# Nanobody substitutions against a Bacillaceae thioredoxin family protein

The site on this thioredoxin family protein from Bacillaceae posed a mixed chemical problem. Aliphatic and aromatic side chains on helices and strands lay beside acidic groups and exposed backbone, so a binder had to cover a greasy surface without leaving polar atoms unpaired.

Target sequence: MKQQLSYLILTSFLLTSGCWATEAVTNYPFENEEEQIITVLFSNNHTIQNESSFYDALLEFQQLYPDYDLPLTIVYEDERDIIQYFEITEFPTLLVIDGQTVELRIEGHHGKEDILNKLNSIVPQQM

Starting nanobody: QVQLQESGGGLVQAGGSLRLSCAASGGTISDYDMGWFRQAPGKEREFVAASIVAIDLTYYADSVRGRFTISRDNAKNTVYLEMNSLKPEDTAVYYCAALSASEPFSFRPSAYDFWGQGTQVTVSS

The predicted pose of the binder on its target:
């Protein structure tokens, strides 16, 4: 009886841990369409005052490419499941996601021109 | 459906100040990201300022940063744009716009569902 209870507790613990890791990997958290590109900015209260370069770059990008829509979703640090899904380790972090594939990841503080140059790299080259 | 009405525009000399108001009815401003846009003659409507409600963030286009301030008065269901150190380049029709807070934030005018009628701001040299 003690041995079976200990075995059940141990296996339940392992299964729960495995379920969290598996569920985090398999549960894409956004509702964008397969061919839709979205932008996600991971933010917190500590870094929010230093994130203006990201907004500046996104605004300038929209002006340069008016037909290339990058809607911005802002994810706060308390969204633990989303943060874990994308393995976010720094704030701010900007992702550009095409369908469910991360096409661009910008981690930590960057200047506007650096961010804009990286955003420009995802635009299909026009001939 | 939220309805927006701007007021407070007018003629002002360069270096002057104006405060625009955007009174909302039929909806509550705390449910929306609120934006100010402007359109100069022969130009496209351009982003000026936003209040992003989910994160309590105000953001400004570079051309107005440090001179303009967006704010909310939830009790009056009204959004303001305080405009200081006005320049002739600020001459435009100013529009208030609302985007549901349940939608992703955007700088694009086309993303905003609700618009005021606009108020003219003219800055003379």
């Amino acid at each position: 009886m003690k041995q079976q209870l200990s075995y059940l507790i141990l296996t339940s613990f392992l299964l729960t841990s495995g379920c969290w890791a598996t569920e985090a990997v398999t549960n894409y958290p956004f509702e964008n369409e397969e061919e839709q590109i979205i932008t996600v900015l991971f933010s917190n209260n500590h870094t929010i005052q230093n994130e203006s370069s990201f907004y500046d770059a996104l605004l300038e990008f929209q002006q340069l490419y008016p037909d290339y829509d990058l809607p911005l979703t802002i994810v706060y640090e308390d969204e633990r499941d989303i943060i874990q899904y994308f393995e976010i380790t720094e704030f701010p972090t900007l992702l550009v996601i095409d369908g469910q594939t991360v096409e661009l990841r910008i981690e930590g503080h960057h200047g506007k021109e650096d961010i804009l140059n990286k955003l420009n790299s995802i635009v299909p080259q026009q001939m | 459906q939220v309805q927006l009405q701007e007021s407070g525009g007018g003629l002002v000399q360069a270096g002057g100040s104006l405060r625009l108001s955007c009174a909302a009815s039929g909806g509550t401003i705390s449910d929306y990201d609120m934006g100010w846009f402007r359109q100069a003659p022969g130009k496209e409507r351009e982003f000026v300022a936003a209040s992003i409600v989910a994160i309590d963030l105000t953001y400004y286009a570079d051309s107005v940063r440090g001179r303009f301030t967006i704010s909310r008065d939830n009790a009056k269901n009204t959004v303001y744009l305080e405009m200081n150190s006005l320049k002739p380049e600020d001459t435009a029709v100013y529009y208030c716009a609302a985007l549901s807070a349940s939608e992703p934030f955007s700088f694009r005018p086309s993303a905003y569902d609700f618009w005021g009628q606009g108020t003219q701001v003219t800055v003379s040299s």

All structures and binding effects described here were predicted by computation, and none was measured. Numbering is sequential along each chain and follows no antibody scheme.

In the starting model, binder I52, I55 and L57 in CDR2 covered target I48, Y55, I74 and Y76, while binder Y59 and framework R65 engaged target D56. Framework F47 rested on target L59, and CDR3 reached from that helix to the loop and strand around target D69 and L72. Each mutant was made from the incumbent, the best binder so far, and compared with it. Substitutions were carried forward only where stated.

1. Y59W+R108T. Binder Y59 had packed against target Y55 and hydrogen-bonded to D56, while binder R108 had touched target Q62, bonded to the P66 backbone and formed a salt bridge with D69. Predicted binding was about the same, and the incumbent stayed. The tryptophan kept a hydrogen bond to target D56 and reached S52, and binder T108 and S106 both bonded to target D69. These contacts may have offset the lost salt bridge and backbone bonds.

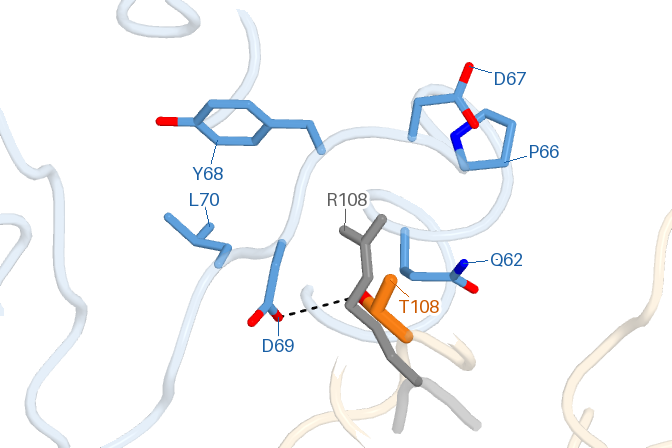
R108T, with the old side chain gray, the new one orange and target residues including Q62, P66 and D69 blue. Dashes in these pictures mark polar contacts in a single prediction; the discussion ignores those that don't recur across predictions.

2. I55Y+F107L. Binder I55 had lain against target I48, I74 and Y76, and F107 in CDR3 against target Y55, L58 and L59. The mutant was predicted to bind far more weakly. No reliable complex emerged, so crowding by tyrosine and poorer helix coverage by leucine remained only possibilities.

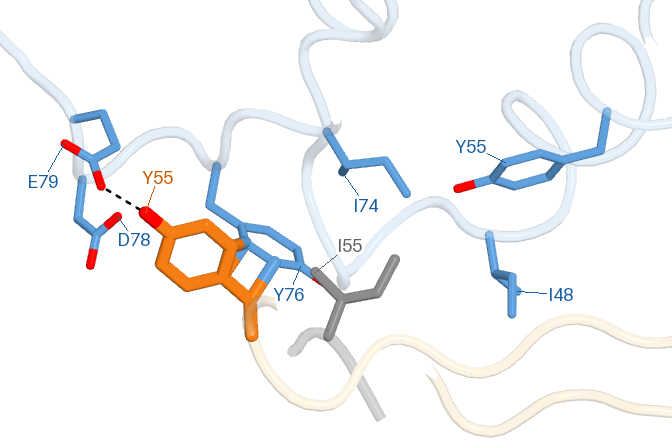
I55Y beside target I48, I74 and Y76.

3. E103G+F107L. In CDR3, E103 had no stable partner, whereas F107 had covered the target helix. Much weaker binding was predicted, and the binder could not be placed with confidence. Suspicion fell on the recurring F107L, although glycine could also have loosened the loop.

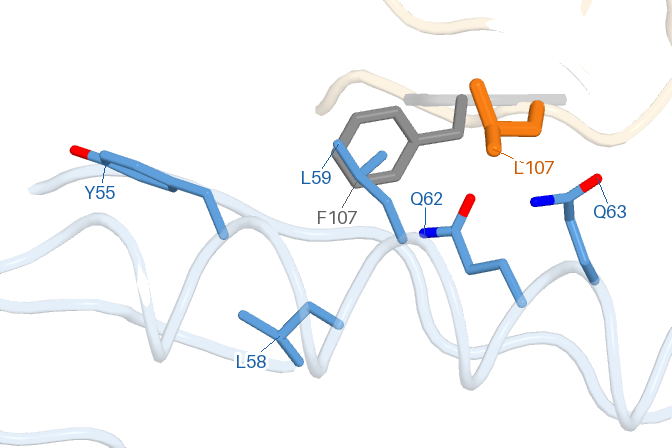
F107L beside target Y55, L58 and L59.

4. P104F+F105M. Binder P104 had touched target P71 and L72, and its neighbour F105 had paired backbone to backbone with L72. Modelled binding weakened sharply. The new phenylalanine reached target I38, P71 and T73, and methionine kept the backbone bond while adding side-chain packing. However, binder L57 lost target I48 and binder F107 lost target L58, suggesting that a bulkier loop without its proline seated the other residues less well.

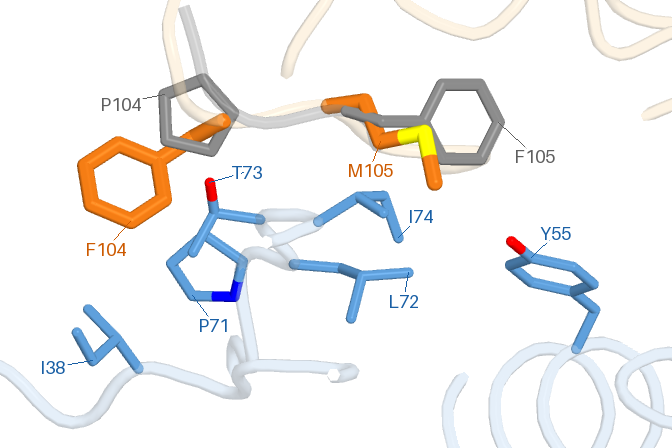
P104F+F105M among target I38, P71, L72, T73 and I74.

5. F107Y+R108I. These adjacent CDR3 residues had met the target's helix leucines and its D69 loop, respectively. The pair was predicted to bind far more weakly, with no dependable pose. A hydroxyl may have been costly to bury among leucines, and isoleucine could not replace arginine's polar bonds.

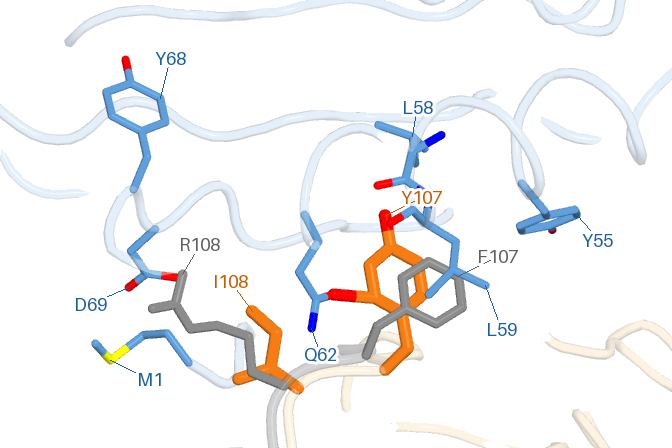
F107Y+R108I near target L58, L59, Q62 and D69.

6. Y59H+F107I. Both original rings had contacted target Y55, with the tyrosine also bonding to target D56. Predicted affinity fell steeply, and the binding geometry was uncertain. Isoleucine, like leucine, may have lacked the broad face needed at binder position 107, but histidine's share could not be separated.

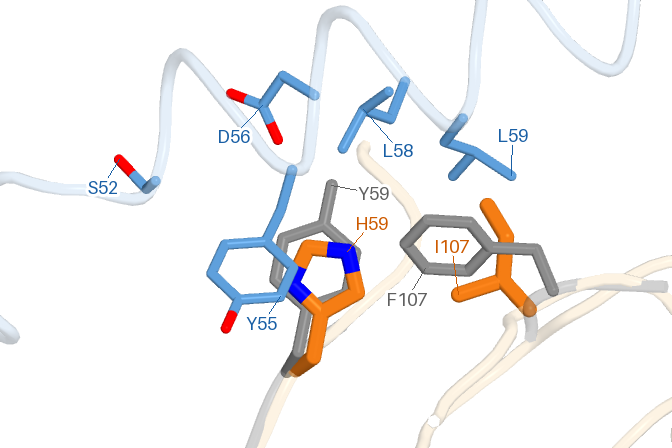
Y59H+F107I laid onto the incumbent's pose, with target Y55, D56, L58 and L59.

7. I52V+I55V. Both CDR2 isoleucines had touched target I74, and the second also reached target I48 and Y76. The prediction was for far weaker binding. There was no trustworthy structure to explain it, though trimming both side chains may have left this hydrophobic patch underfilled.

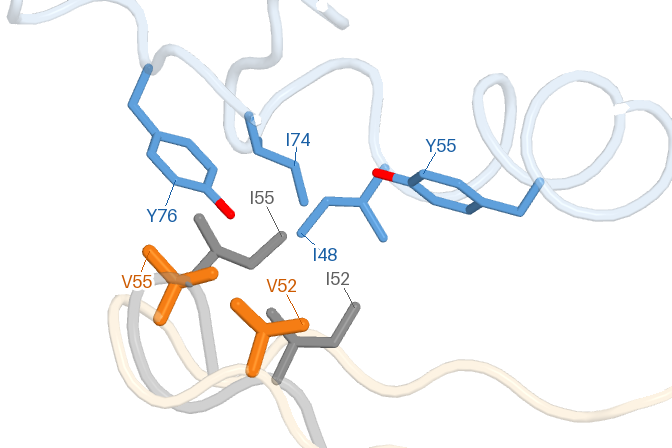
I52V+I55V beside target I48, Y55, I74 and Y76.

8. F105D+R108P. Binder F105 had bonded to the backbone of target L72, and binder R108 had paired with target D69. This mutant was expected to bind much more weakly and had no settled pose. Plausibly, aspartate was repelled by the acidic target loop, or proline distorted CDR3 while removing its positive charge.

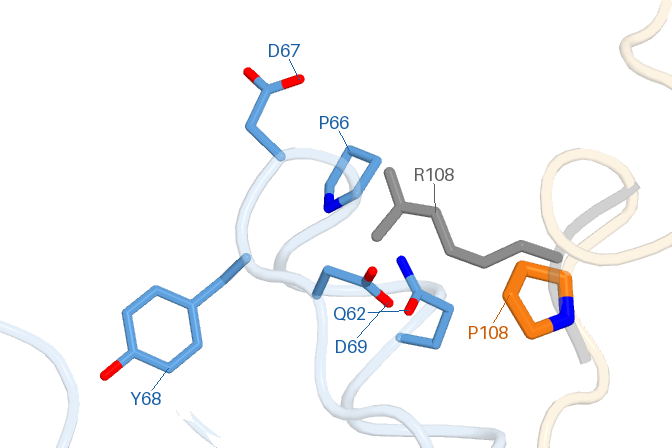
R108P laid onto the incumbent's pose, with target Q62, P66 and D69.

9. Y59N+R108N. The original side chains had combined packing with polar bonds at target D56 and D69, respectively. Binding was predicted to be weaker. The asparagines kept hydrogen bonds to target D56 and the P66 backbone, but the pose shifted, bringing binder D62 near target E60 and into a salt bridge with target K112. Hydrogen bonds from these short side chains apparently could not make up for the lost packing and charge pairing.

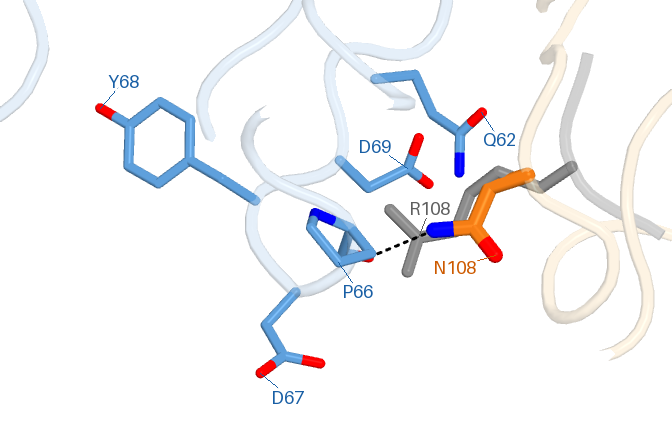
R108N beside target Q62, P66 and D69.

10. F107Y+R108K. Binder F107 had sat on target Y55, L58 and L59, next to the salt bridge from binder R108 to target D69. Computed binding was far weaker, and no convincing complex formed. Because lysine preserved the charge, the tyrosine hydroxyl seemed the likelier cause, though it was not tested alone.

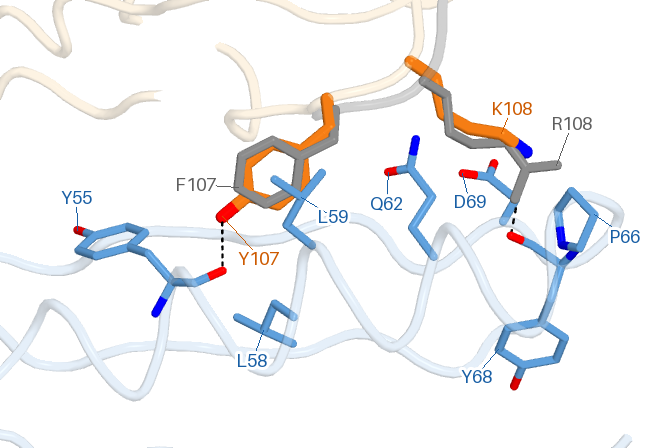
F107Y+R108K near target Y55, L58, L59 and D69.

11. A54V+I55V. In CDR2, A54 had made no lasting contact, while I55 had covered target I48, I74 and Y76. The mutant was predicted to bind more tightly and became the incumbent. Binder V55 kept those partners and V54 added packing against target I74, a plausible source of the gain. In hindsight, mutant 7 may have suffered from I52V or from the combined loss of bulk.

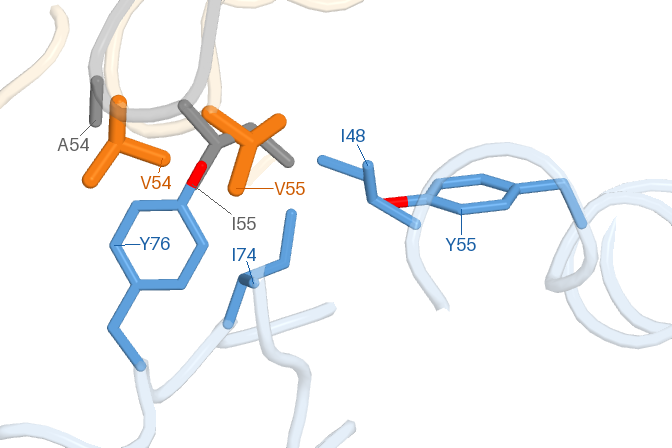
A54V+I55V beside target I48, I74 and Y76.

12. Y59N+F107L. Binder Y59 had held target Y55 and D56, and binder F107 the adjoining leucines. A large loss of affinity was predicted, with no reliable placement. Removing both rings probably stripped too much packing from the target helix.

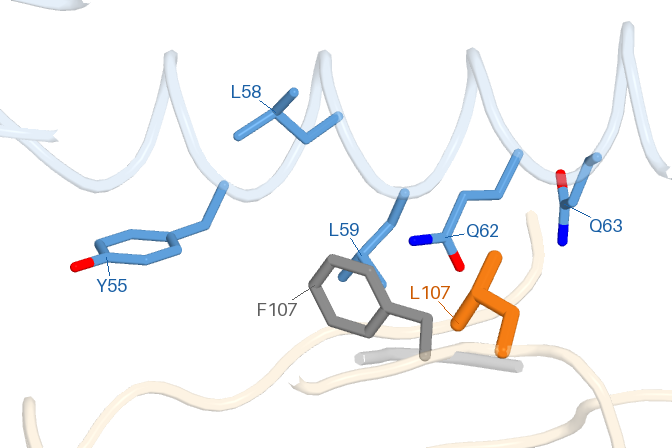
F107L facing target Y55, L58, L59 and Q62.

13. Y59N+F105Y. Binder Y59 had bonded to the side chain and backbone of target D56, and binder F105 to the backbone of target L72. The model predicted far weaker binding and left the pose unresolved. Every mutant containing Y59N had now lost ground, which hinted that the ring mattered without clearing F105Y.

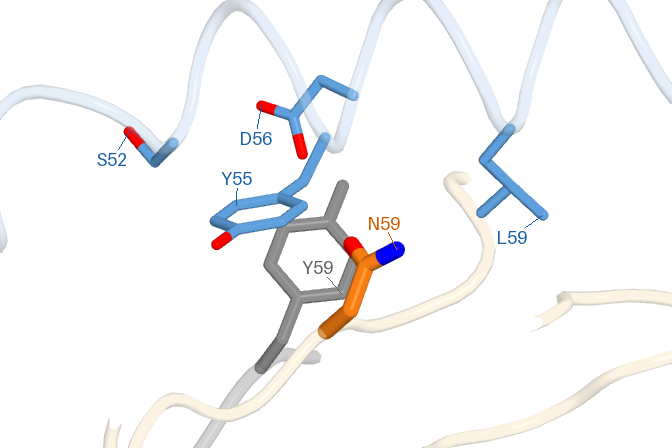
Y59N beside target S52, Y55 and D56.

14. T28S+Y112W. Neither T28 in CDR1 nor Y112 in CDR3 had consistently touched the target. Tighter binding was predicted, and both substitutions joined the incumbent. The new residues made no steady contact either, so the contacts did not explain the gain.

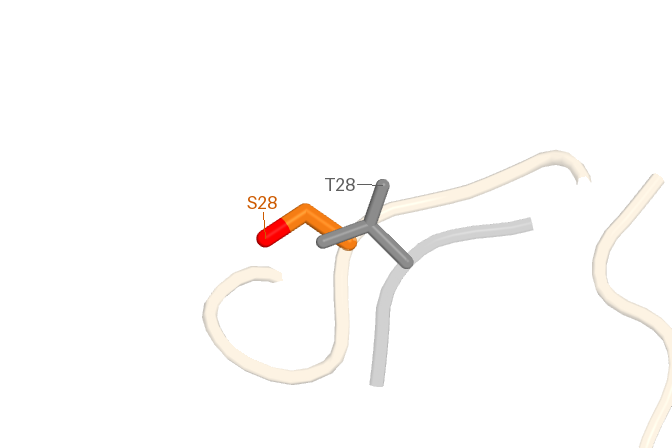
T28S, with no target residue close enough to be drawn.

15. V55R+L57I. In this incumbent, binder V55 had rested on target Y76, and binder L57 on target I48 and Y55. The mutant was predicted to bind much more weakly. Arginine kept the Y76 contact and formed a salt bridge with target D78, but isoleucine only grazed the surface, and binder I52, Y59 and F105 each lost some packing. The new charge pair seemingly could not repay the looser fit.

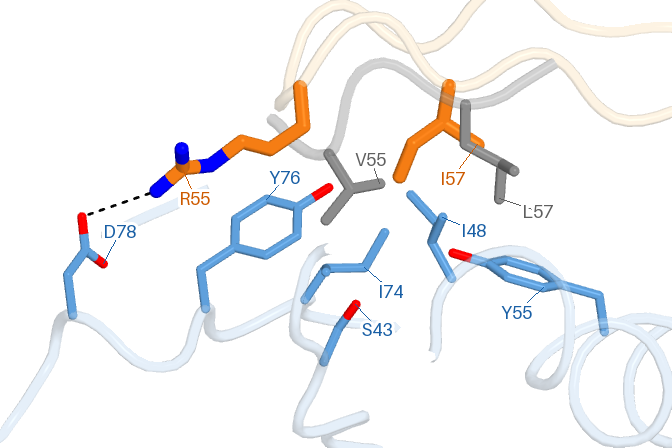
V55R+L57I near target I48, Y55, Y76 and D78.

16. V54R+L57Y. Binder V54 had contacted target I74, and binder L57 had spanned target I48 and Y55. Predicted binding tightened, making this the incumbent. Tyrosine kept leucine's partners, arginine merely brushed target I74, and binder I52 regained its contact there. The broader ring may have filled the patch better, although neither substitution was isolated.

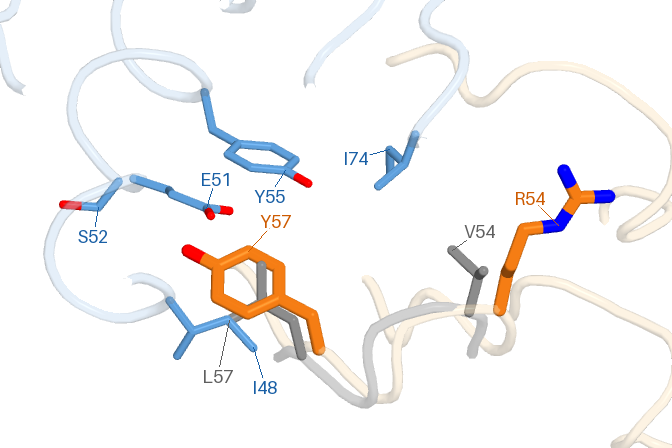
V54R+L57Y among target I48, E51, Y55 and I74.

17. I52Y+F107W. Binder I52 had packed against target Y55 and I74, and binder F107 against target Y55, L58 and L59. Far weaker binding was predicted. Neither new ring retained target Y55. Tryptophan reached target L72 as binder F105 lost its packing there, and binder D62 approached the like charge of target D56. The larger rings probably displaced a close fit.

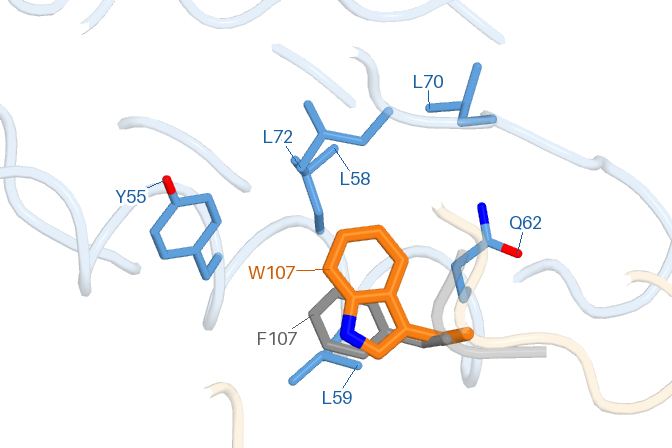
F107W beside target Y55, L58, L59 and L72.

The best design was mutant 16, which carried T28S+A54R+I55V+L57Y+Y112W relative to the start. It was predicted to bind far more tightly than the starting nanobody, with a confidently modelled interface.

Final sequence: QVQLQESGGGLVQAGGSLRLSCAASGGSISDYDMGWFRQAPGKEREFVAASIVRVDYTYYADSVRGRFTISRDNAKNTVYLEMNSLKPEDTAVYYCAALSASEPFSFRPSAWDFWGQGTQVTVSS

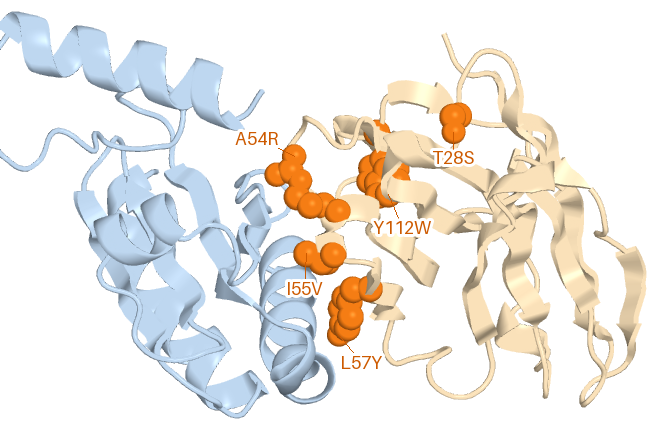
The final complex, with the target pale blue, the binder pale orange and side chains that differ from the start as orange spheres.

Overall, the predictions favored close hydrophobic packing around target Y55, bordered by polar bonds. Phenylalanine appeared best suited to binder position 107, over target Y55, L58 and L59. Every mutant with leucine, isoleucine, tyrosine or tryptophan there fared far worse, though each carried a second substitution. Across target I48, Y55, I74 and Y76, the favored binder set was I52, V55 and Y57. Binder R54, S28 and W112 came with gains but had no clear contact role.

At target D56, the predictions favored an aromatic hydrogen-bond donor at binder position 59, supported by framework R65. Near target D69, binder R108 was retained, although threonine was tolerated alongside W59. Binder P104 and F105 were best left to hold target P71 and the L72 backbone. The predictions argued against asparagine at binder position 59, against resizing I52 or F107, and against adding bulk or a salt bridge at the expense of existing packing.